# Design review: a minibinder against NapF

The target is the ferredoxin-type protein NapF from Gammaproteobacteria.

Target sequence: MTDNLSRRGFFRQASGRGDVRRPPWTGDDFTDQCTRCNACIDACPEAILIRGDGGFPEIRFDVNGCTLCGDCVAVCEEAVFDTARPAFPWHASIQSHCLALAGIHCQSCQDACDYNAIQFPPRLGSAPRPELDTDACVGCGACLPACPNNAIALEVANG

Starting binder sequence: SYEREARKVLRAIVEKVAKGEEGLTMKELELLRRYLRNAKKFSPETKEYIYETLKEIEKKVKGNKEFIRMLKRLIQIIKHQ

Co-folded model of the target and the binder:
Amino acid sequence: MTDNLSRRGFFRQASGRGDVRRPPWTGDDFTDQCTRCNACIDACPEAILIRGDGGFPEIRFDVNGCTLCGDCVAVCEEAVFDTARPAFPWHASIQSHCLALAGIHCQSCQDACDYNAIQFPPRLGSAPRPELDTDACVGCGACLPACPNNAIALEVANG
Amino acid sequence: SYEREARKVLRAIVEKVAKGEEGLTMKELELLRRYLRNAKKFSPETKEYIYETLKEIEKKVKGNKEFIRMLKRLIQIIKHQ
């Protein structure tokens, strides 16, 4: 646990503790507070929240990213969300099988990024390569479905 | 500059919305999105102007879900800059 194998989390943990991705602005106590009412899933205009293991909401970036709209926060009647914290604990990471790293022209992830966190600086004599600014990345996931080679992962920031 | 171009395209969107032509603005909305990615460099006055104008459009437009979805996306981009 984060030290937490605290009593309150022990019996509600699904397998795969750090693998589950939760809605924005949520913390490690999500399953202790969430009543599994599905209001946030129904409210998401991007349709990225789904009913996961144990009936608890999960987030997936198969089609869309999060726009940070807060509609999930607005409909939740519980103290699950805290918009004062970063929306997500992860940032995007470009994997070695990226087409642009292999010299193929591709800037789809840059086009999808609303925050200009992915740049392709010009290079003399070679195709541009992606560079990710983790400080600019909000973790929204929009670049994942935009990548034609599935070469973008989400990595938890170690702080 | 992106700041001047953002104001220009926003005015074009406002004019079309005023005529009830919001369904004809998707290219302008995408262009505005591209300019707003650089909004950290905009003056505070321009950021406030863009945010407030987009919020006003949001209040006035009903029924076009694609337009409203894109408009909400733009509002969040400028808000988080």

All structures and binding outcomes here are computed predictions, with no measured affinity behind them.

## Arg33→Val + Ile77→Arg

The binder swaps Arg33→Val + Ile77→Arg are predicted to weaken binding greatly relative to the parent, the best design so far. Arg33, on helix 2, hydrogen-bonds to the backbone of target Asp111 and forms a salt bridge with target Asp114, which Ile77 touches from helix 4. Valine can make neither polar contact, but the variant has no reliable modelled placement, and either swap could be responsible.

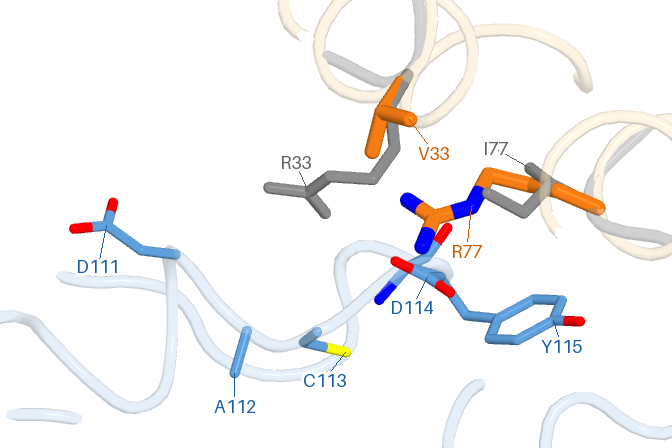
Arg33→Val + Ile77→Arg laid onto the parent's pose near target Asp111 and Asp114, with old side chains gray, new ones orange and target residues blue. Only one of the repeated predictions is pictured each time, with dashes for its possible hydrogen bonds; the discussion ignores those that don't recur across predictions.

## Ile77→Arg

Ile77→Arg alone also scores far below the parent. Isoleucine rests against target Asp114, whereas the arginine variant cannot be docked with confidence. A positive charge beside an aspartate looks attractive, but binder Arg33 and Arg73 already pair with it, so another long cation may crowd or repel them.

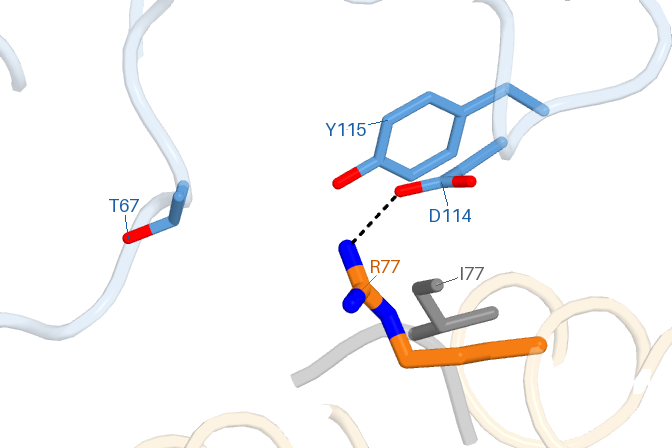
Ile77→Arg near target Thr67, Asp114 and Tyr115.

## Gln76→Ile + Gln81→Lys

With Gln76→Ile + Gln81→Lys, the design is expected to be a much weaker binder. Gln76 lies on helix 4 against the target's Thr67, Leu68 and Cys69 loop, while the terminal Gln81 only grazes target Asp114 and Tyr115. The variant's position is uncertain. Branched isoleucine may fit poorly against the loop, though the swaps cannot be separated.

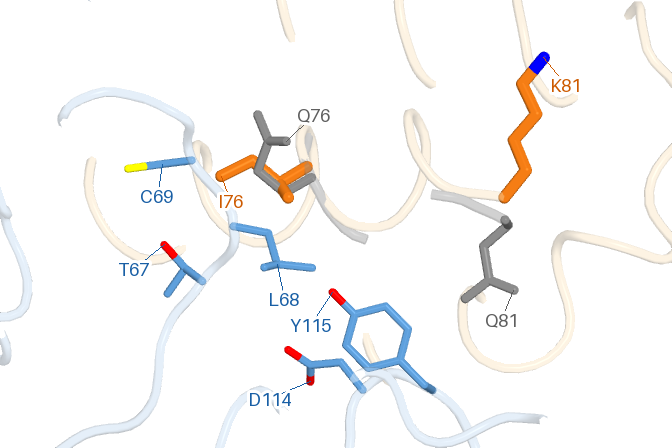
Gln76→Ile + Gln81→Lys near target Thr67, Leu68, Cys69, Asp114 and Tyr115.

## Arg73→Tyr

Arg73→Tyr is predicted to weaken binding sharply. The parent's arginine reaches from helix 4 to form a salt bridge with target Asp114, and no dependable complex emerges without it. An aromatic ring probably cannot reproduce the way arginine's flat, charged tip meets a carboxylate.

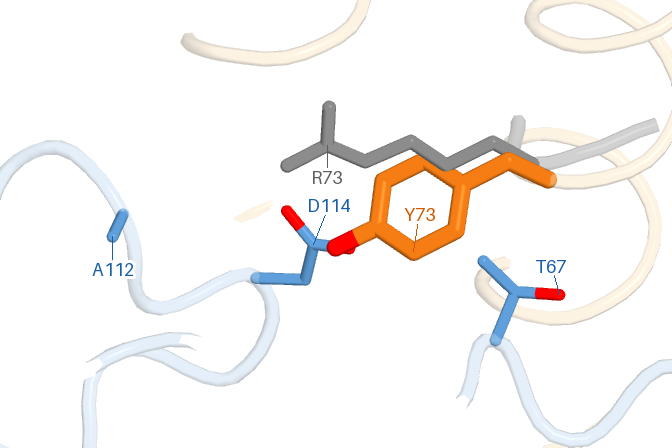
Arg73→Tyr laid onto the parent's pose near target Thr67, Ala112 and Asp114.

## Ile78→Val

Ile78→Val scores above the parent and is carried forward. Neither side chain at this helix 4 position touches the target consistently, but binder Gln81 now settles against target Tyr115. Removing a methyl group may let the end of the helix sit differently, although the contacts do not establish this.

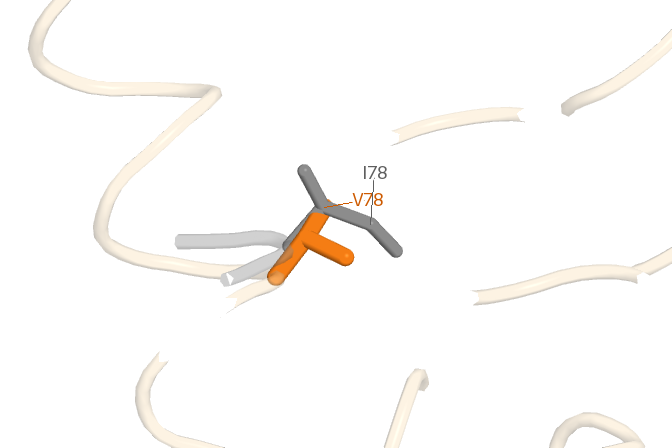
Ile78→Val, with no target residue close enough to be drawn.

## Arg33→Asp

Arg33→Asp is expected to make a far weaker binder. Aspartate cannot supply arginine's hydrogen bond to the target Asp111 backbone or its salt bridge with Asp114, and the variant finds no convincing placement. Putting a negative charge beside these acidic residues likely turns attraction into repulsion.

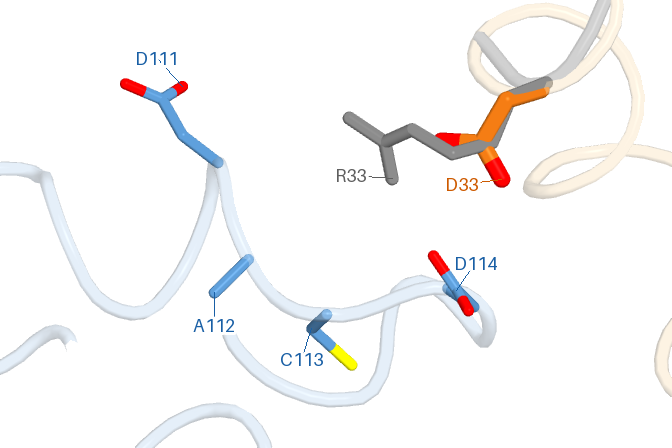
Arg33→Asp laid onto the parent's pose near target Asp111 and Asp114.

## Arg37→Lys + Gln76→Ala

Together, Arg37→Lys + Gln76→Ala are predicted to strengthen binding greatly, and this variant becomes the parent. On helix 2, Arg37 hydrogen-bonds to the backbones of target Gln110 and Cys113 and leans on Asp114. Lysine keeps these contacts, adds the Asp111 backbone and touches Asn116, to which its own backbone also hydrogen-bonds. Ala76 retains only Leu68 from the target loop that glutamine covered. This variant alone cannot show which swap matters more.

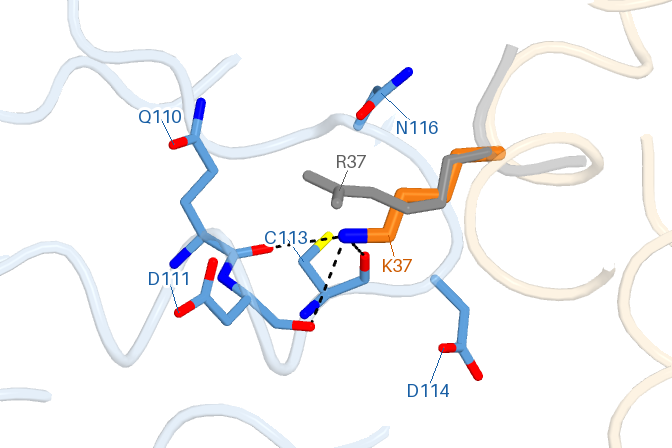
Arg37→Lys near target Gln110, Asp111, Cys113, Asp114 and Asn116.

## Arg73→Met

Arg73→Met falls far below the new parent. Arginine here lies against target Thr67 as well as bridging to Asp114, and the methionine variant yields no trustworthy arrangement. A long, flexible chain seems insufficient without arginine's charged head.

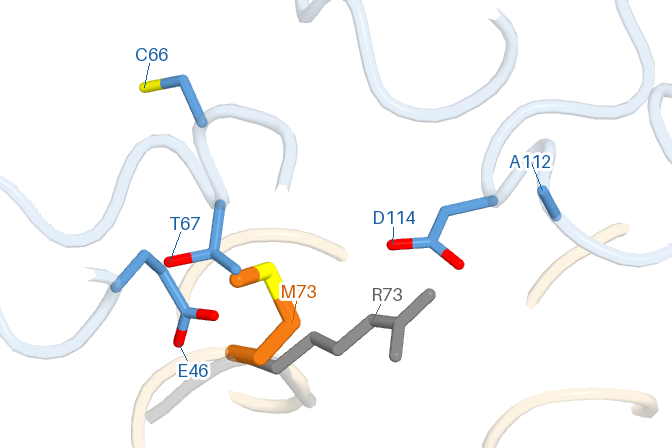
Arg73→Met laid onto the parent's pose near target Glu46, Thr67 and Asp114.

## Arg73→Lys

The conservative swap Arg73→Lys is predicted to weaken binding severely. Lysine preserves both the contact with target Thr67 and the salt bridge with Asp114, so the contacts do not explain the loss. Taken with tyrosine and methionine, it suggests that the site needs arginine's particular reach or hydrogen-bonding geometry as well as its charge.

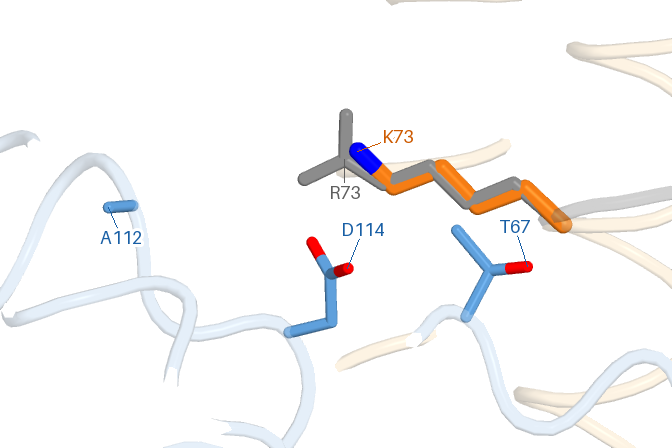
Arg73→Lys near target Thr67, Ala112 and Asp114.

## Lys37→Gln

Lys37→Gln scores below the parent. Glutamine still hydrogen-bonds to the target Cys113 backbone and touches Asp114, but gives up Gln110, Asp111 and Asn116. Backbone carbonyls at the end of a target helix carry partial negative charge, which a neutral amide probably satisfies less well than a cation.

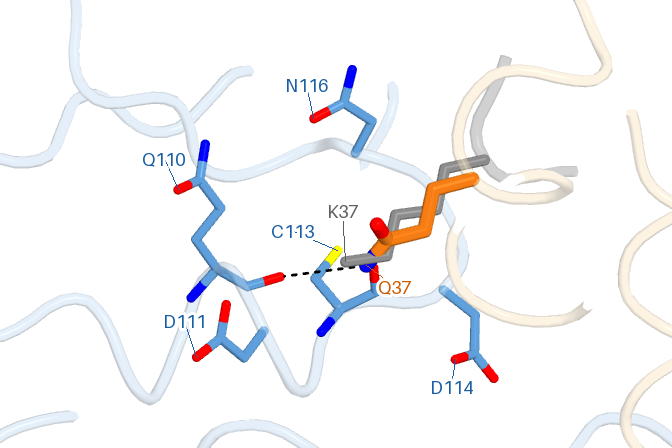
Lys37→Gln near target Gln110, Asp111, Cys113, Asp114 and Asn116.

## Arg69→Gln + Ala76→Leu

The Arg69→Gln + Ala76→Leu variant is expected to be a much weaker binder. Arg69, on helix 4, touches target Pro45 and forms a salt bridge with Glu46, whereas glutamine makes no lasting contact. Leu76 meets target Thr67 and Cys69 instead of Leu68.

Elsewhere, binder Lys37 loses its hydrogen bond to target Asp111, Lys72 its salt bridge with target Asp71, and Arg73 its contact with target Thr67. These scattered losses suggest a shifted binder, which either swap could cause.

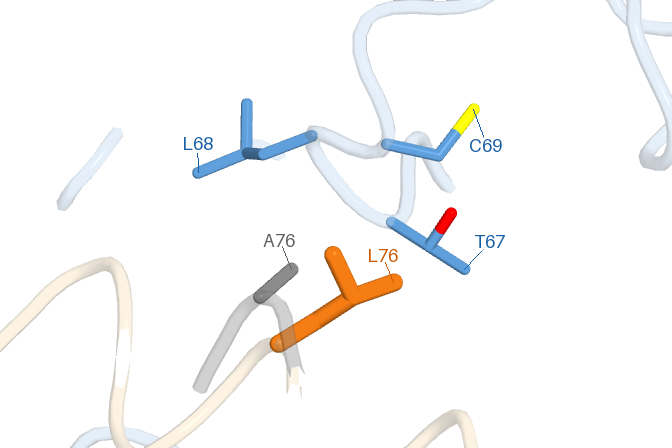
Ala76→Leu near target Thr67, Leu68 and Cys69.

## Lys37→Arg + Arg69→Leu

Lys37→Arg + Arg69→Leu is predicted to weaken binding. Arg37 keeps the target Gln110 backbone bond and the Asp114 contact but drops Asp111, Cys113 and Asn116. Leu69 still touches target Pro45 but cannot pair with Glu46. Both positions lose polar contacts, so this variant does not apportion the cost.

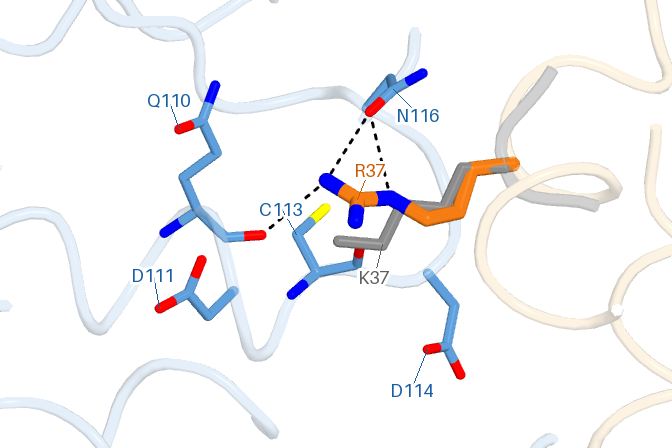
Lys37→Arg near target Gln110, Asp111, Cys113, Asp114 and Asn116.

## Lys37→Leu

Lys37→Leu scores far below the parent. Leucine stays against target Asp114 and keeps the main-chain bond to Asn116, but its side chain offers nothing to the Gln110, Asp111 and Cys113 backbones. Covering those polar groups with hydrocarbon is probably costly.

Binder Asn38 also loses its hydrogen bond to target Asn116. Binder Gln81 trades target Tyr115 for a bond to the Asp114 backbone, and Lys72 gains target Pro45, but these changes do not compensate.

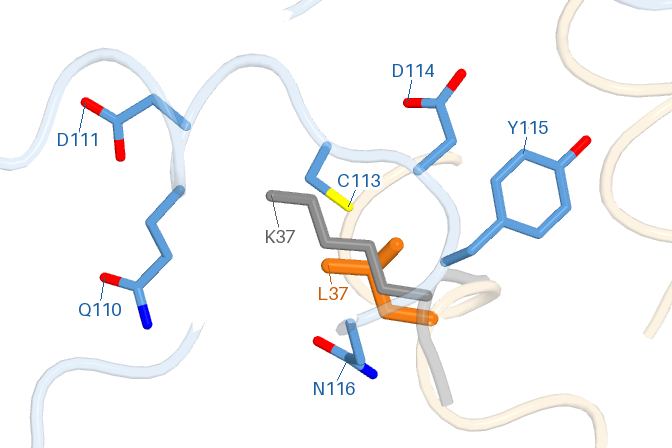
Lys37→Leu near target Gln110, Asp111, Cys113, Asp114 and Asn116.

## Lys37→Arg

On its own, Lys37→Arg scores about level with the parent, which keeps lysine. Arginine retains the target Gln110 backbone bond, the Asp114 contact and the main-chain bond to Asn116, while losing the bonds to Asp111 and Cys113. Positive charge therefore seems to matter more than the exact bonding pattern.

This variant also clarifies the earlier pairs. It points to Gln76→Ala as the main source of the large gain, and to Arg69→Leu as the cause of that pair's decline.

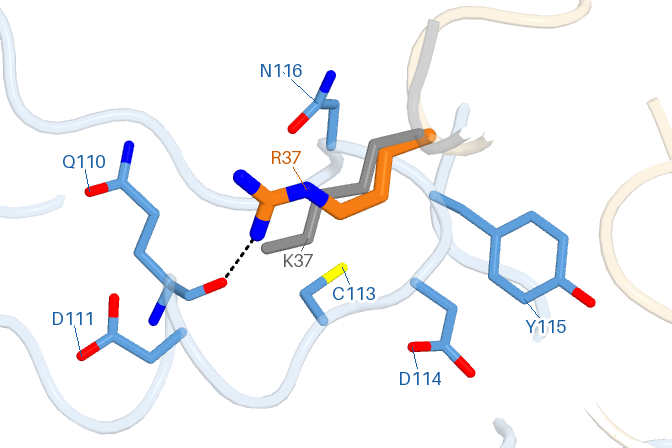
Lys37→Arg near target Gln110, Asp111, Cys113, Asp114 and Asn116.

## Arg69→Phe

Arg69→Phe is expected to give a far weaker binder. Arginine's contacts with target Pro45 and Glu46 give way to a complex too uncertain to interpret. Like glutamine and leucine, phenylalanine cannot form the Glu46 salt bridge, and its rigid bulk may add to the penalty.

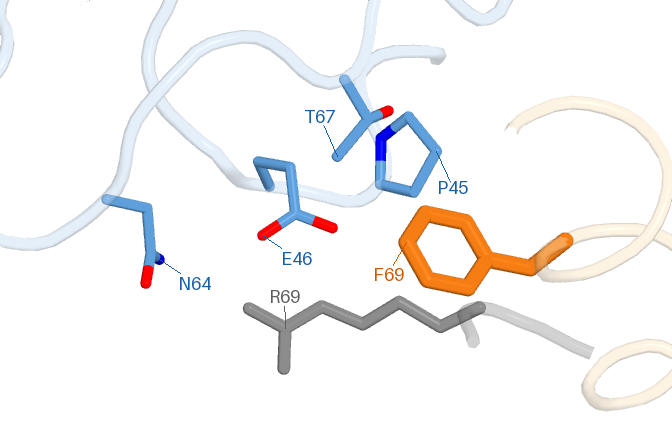
Arg69→Phe near target Pro45, Glu46, Asn64 and Thr67.

## Ile77→Val

Ile77→Val leaves predicted binding essentially unchanged, so isoleucine stays. Valine keeps the contact with target Asp114 and adds Tyr115, while binder Arg33 gains close contact with Asp114. Given the arginine result, this position appears to suit a compact, nonpolar side chain.

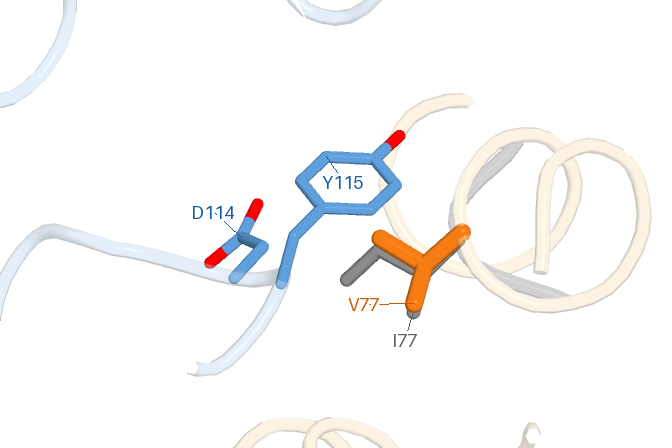
Ile77→Val near target Asp114 and Tyr115.

## Lys37→Asn

Lys37→Asn is predicted to weaken binding. Asparagine touches target Asp114 and Asn116 but makes none of lysine's hydrogen bonds. Short and neutral, it likely lacks both the reach and the charge to engage the target backbone from Gln110 to Cys113.

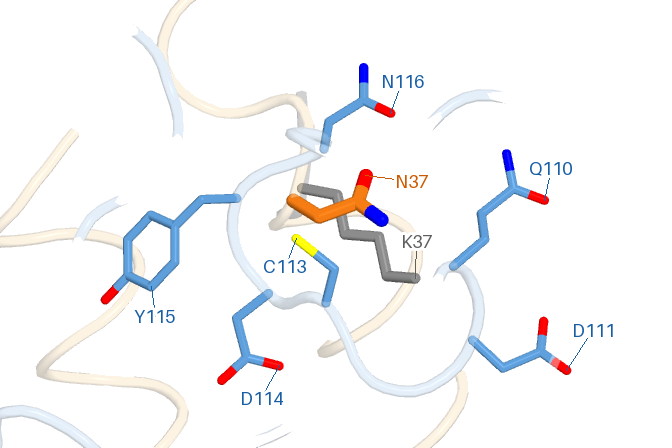
Lys37→Asn near target Gln110, Asp111, Cys113, Asp114 and Asn116.

## His80→Tyr

With His80→Tyr, the design is expected to be a stronger binder, and the swap is kept. Histidine, near the end of helix 4, touches target Leu68. Tyrosine holds that contact and extends to target Trp25, while binder Lys72 gains a contact with target Cys69. The larger ring plausibly covers more of this hydrophobic patch.

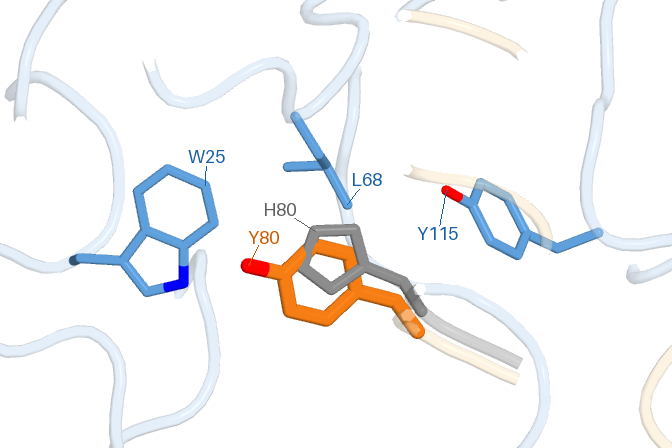
His80→Tyr near target Trp25, Leu68 and Tyr115.

## The final design

The best design overall carries Arg37→Lys + Gln76→Ala + Ile78→Val + His80→Tyr. It scores far above the starting binder, and its interface is modelled with confidence.

Final binder sequence: SYEREARKVLRAIVEKVAKGEEGLTMKELELLRRYLKNAKKFSPETKEYIYETLKEIEKKVKGNKEFIRMLKRLIAIVKYQ

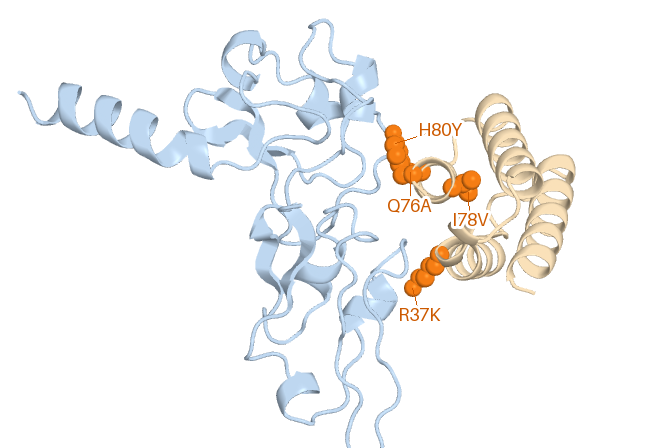
The final complex, with the target pale blue, the binder pale orange and side chains that differ from the start as orange spheres.

## What this target wants from a binder

The predictions favor positive side chains at specific places around the target's acidic residues. Binder Arg33 and Arg73 converge on target Asp114, and Arg69 pairs with target Glu46. Binder position 37 takes lysine or arginine to meet the target backbone around Gln110. Binder Asn38 bonds to target Asn116 and Lys72 pairs with target Asp71, though neither was varied.

Toward the end of helix 4, the predictions favor fit and nonpolar contact: a small alanine at 76 against target Leu68, isoleucine or valine at 77, and tyrosine at 80 reaching target Trp25 and Leu68. Valine at 78 appears to help indirectly.

The swaps to avoid are an acid at 33, neutral residues at 37 or 69, arginine at 77, and replacement of Arg73, even by lysine. Bulky residues at 76 also look unfavorable, although isoleucine and leucine were tried only alongside other swaps.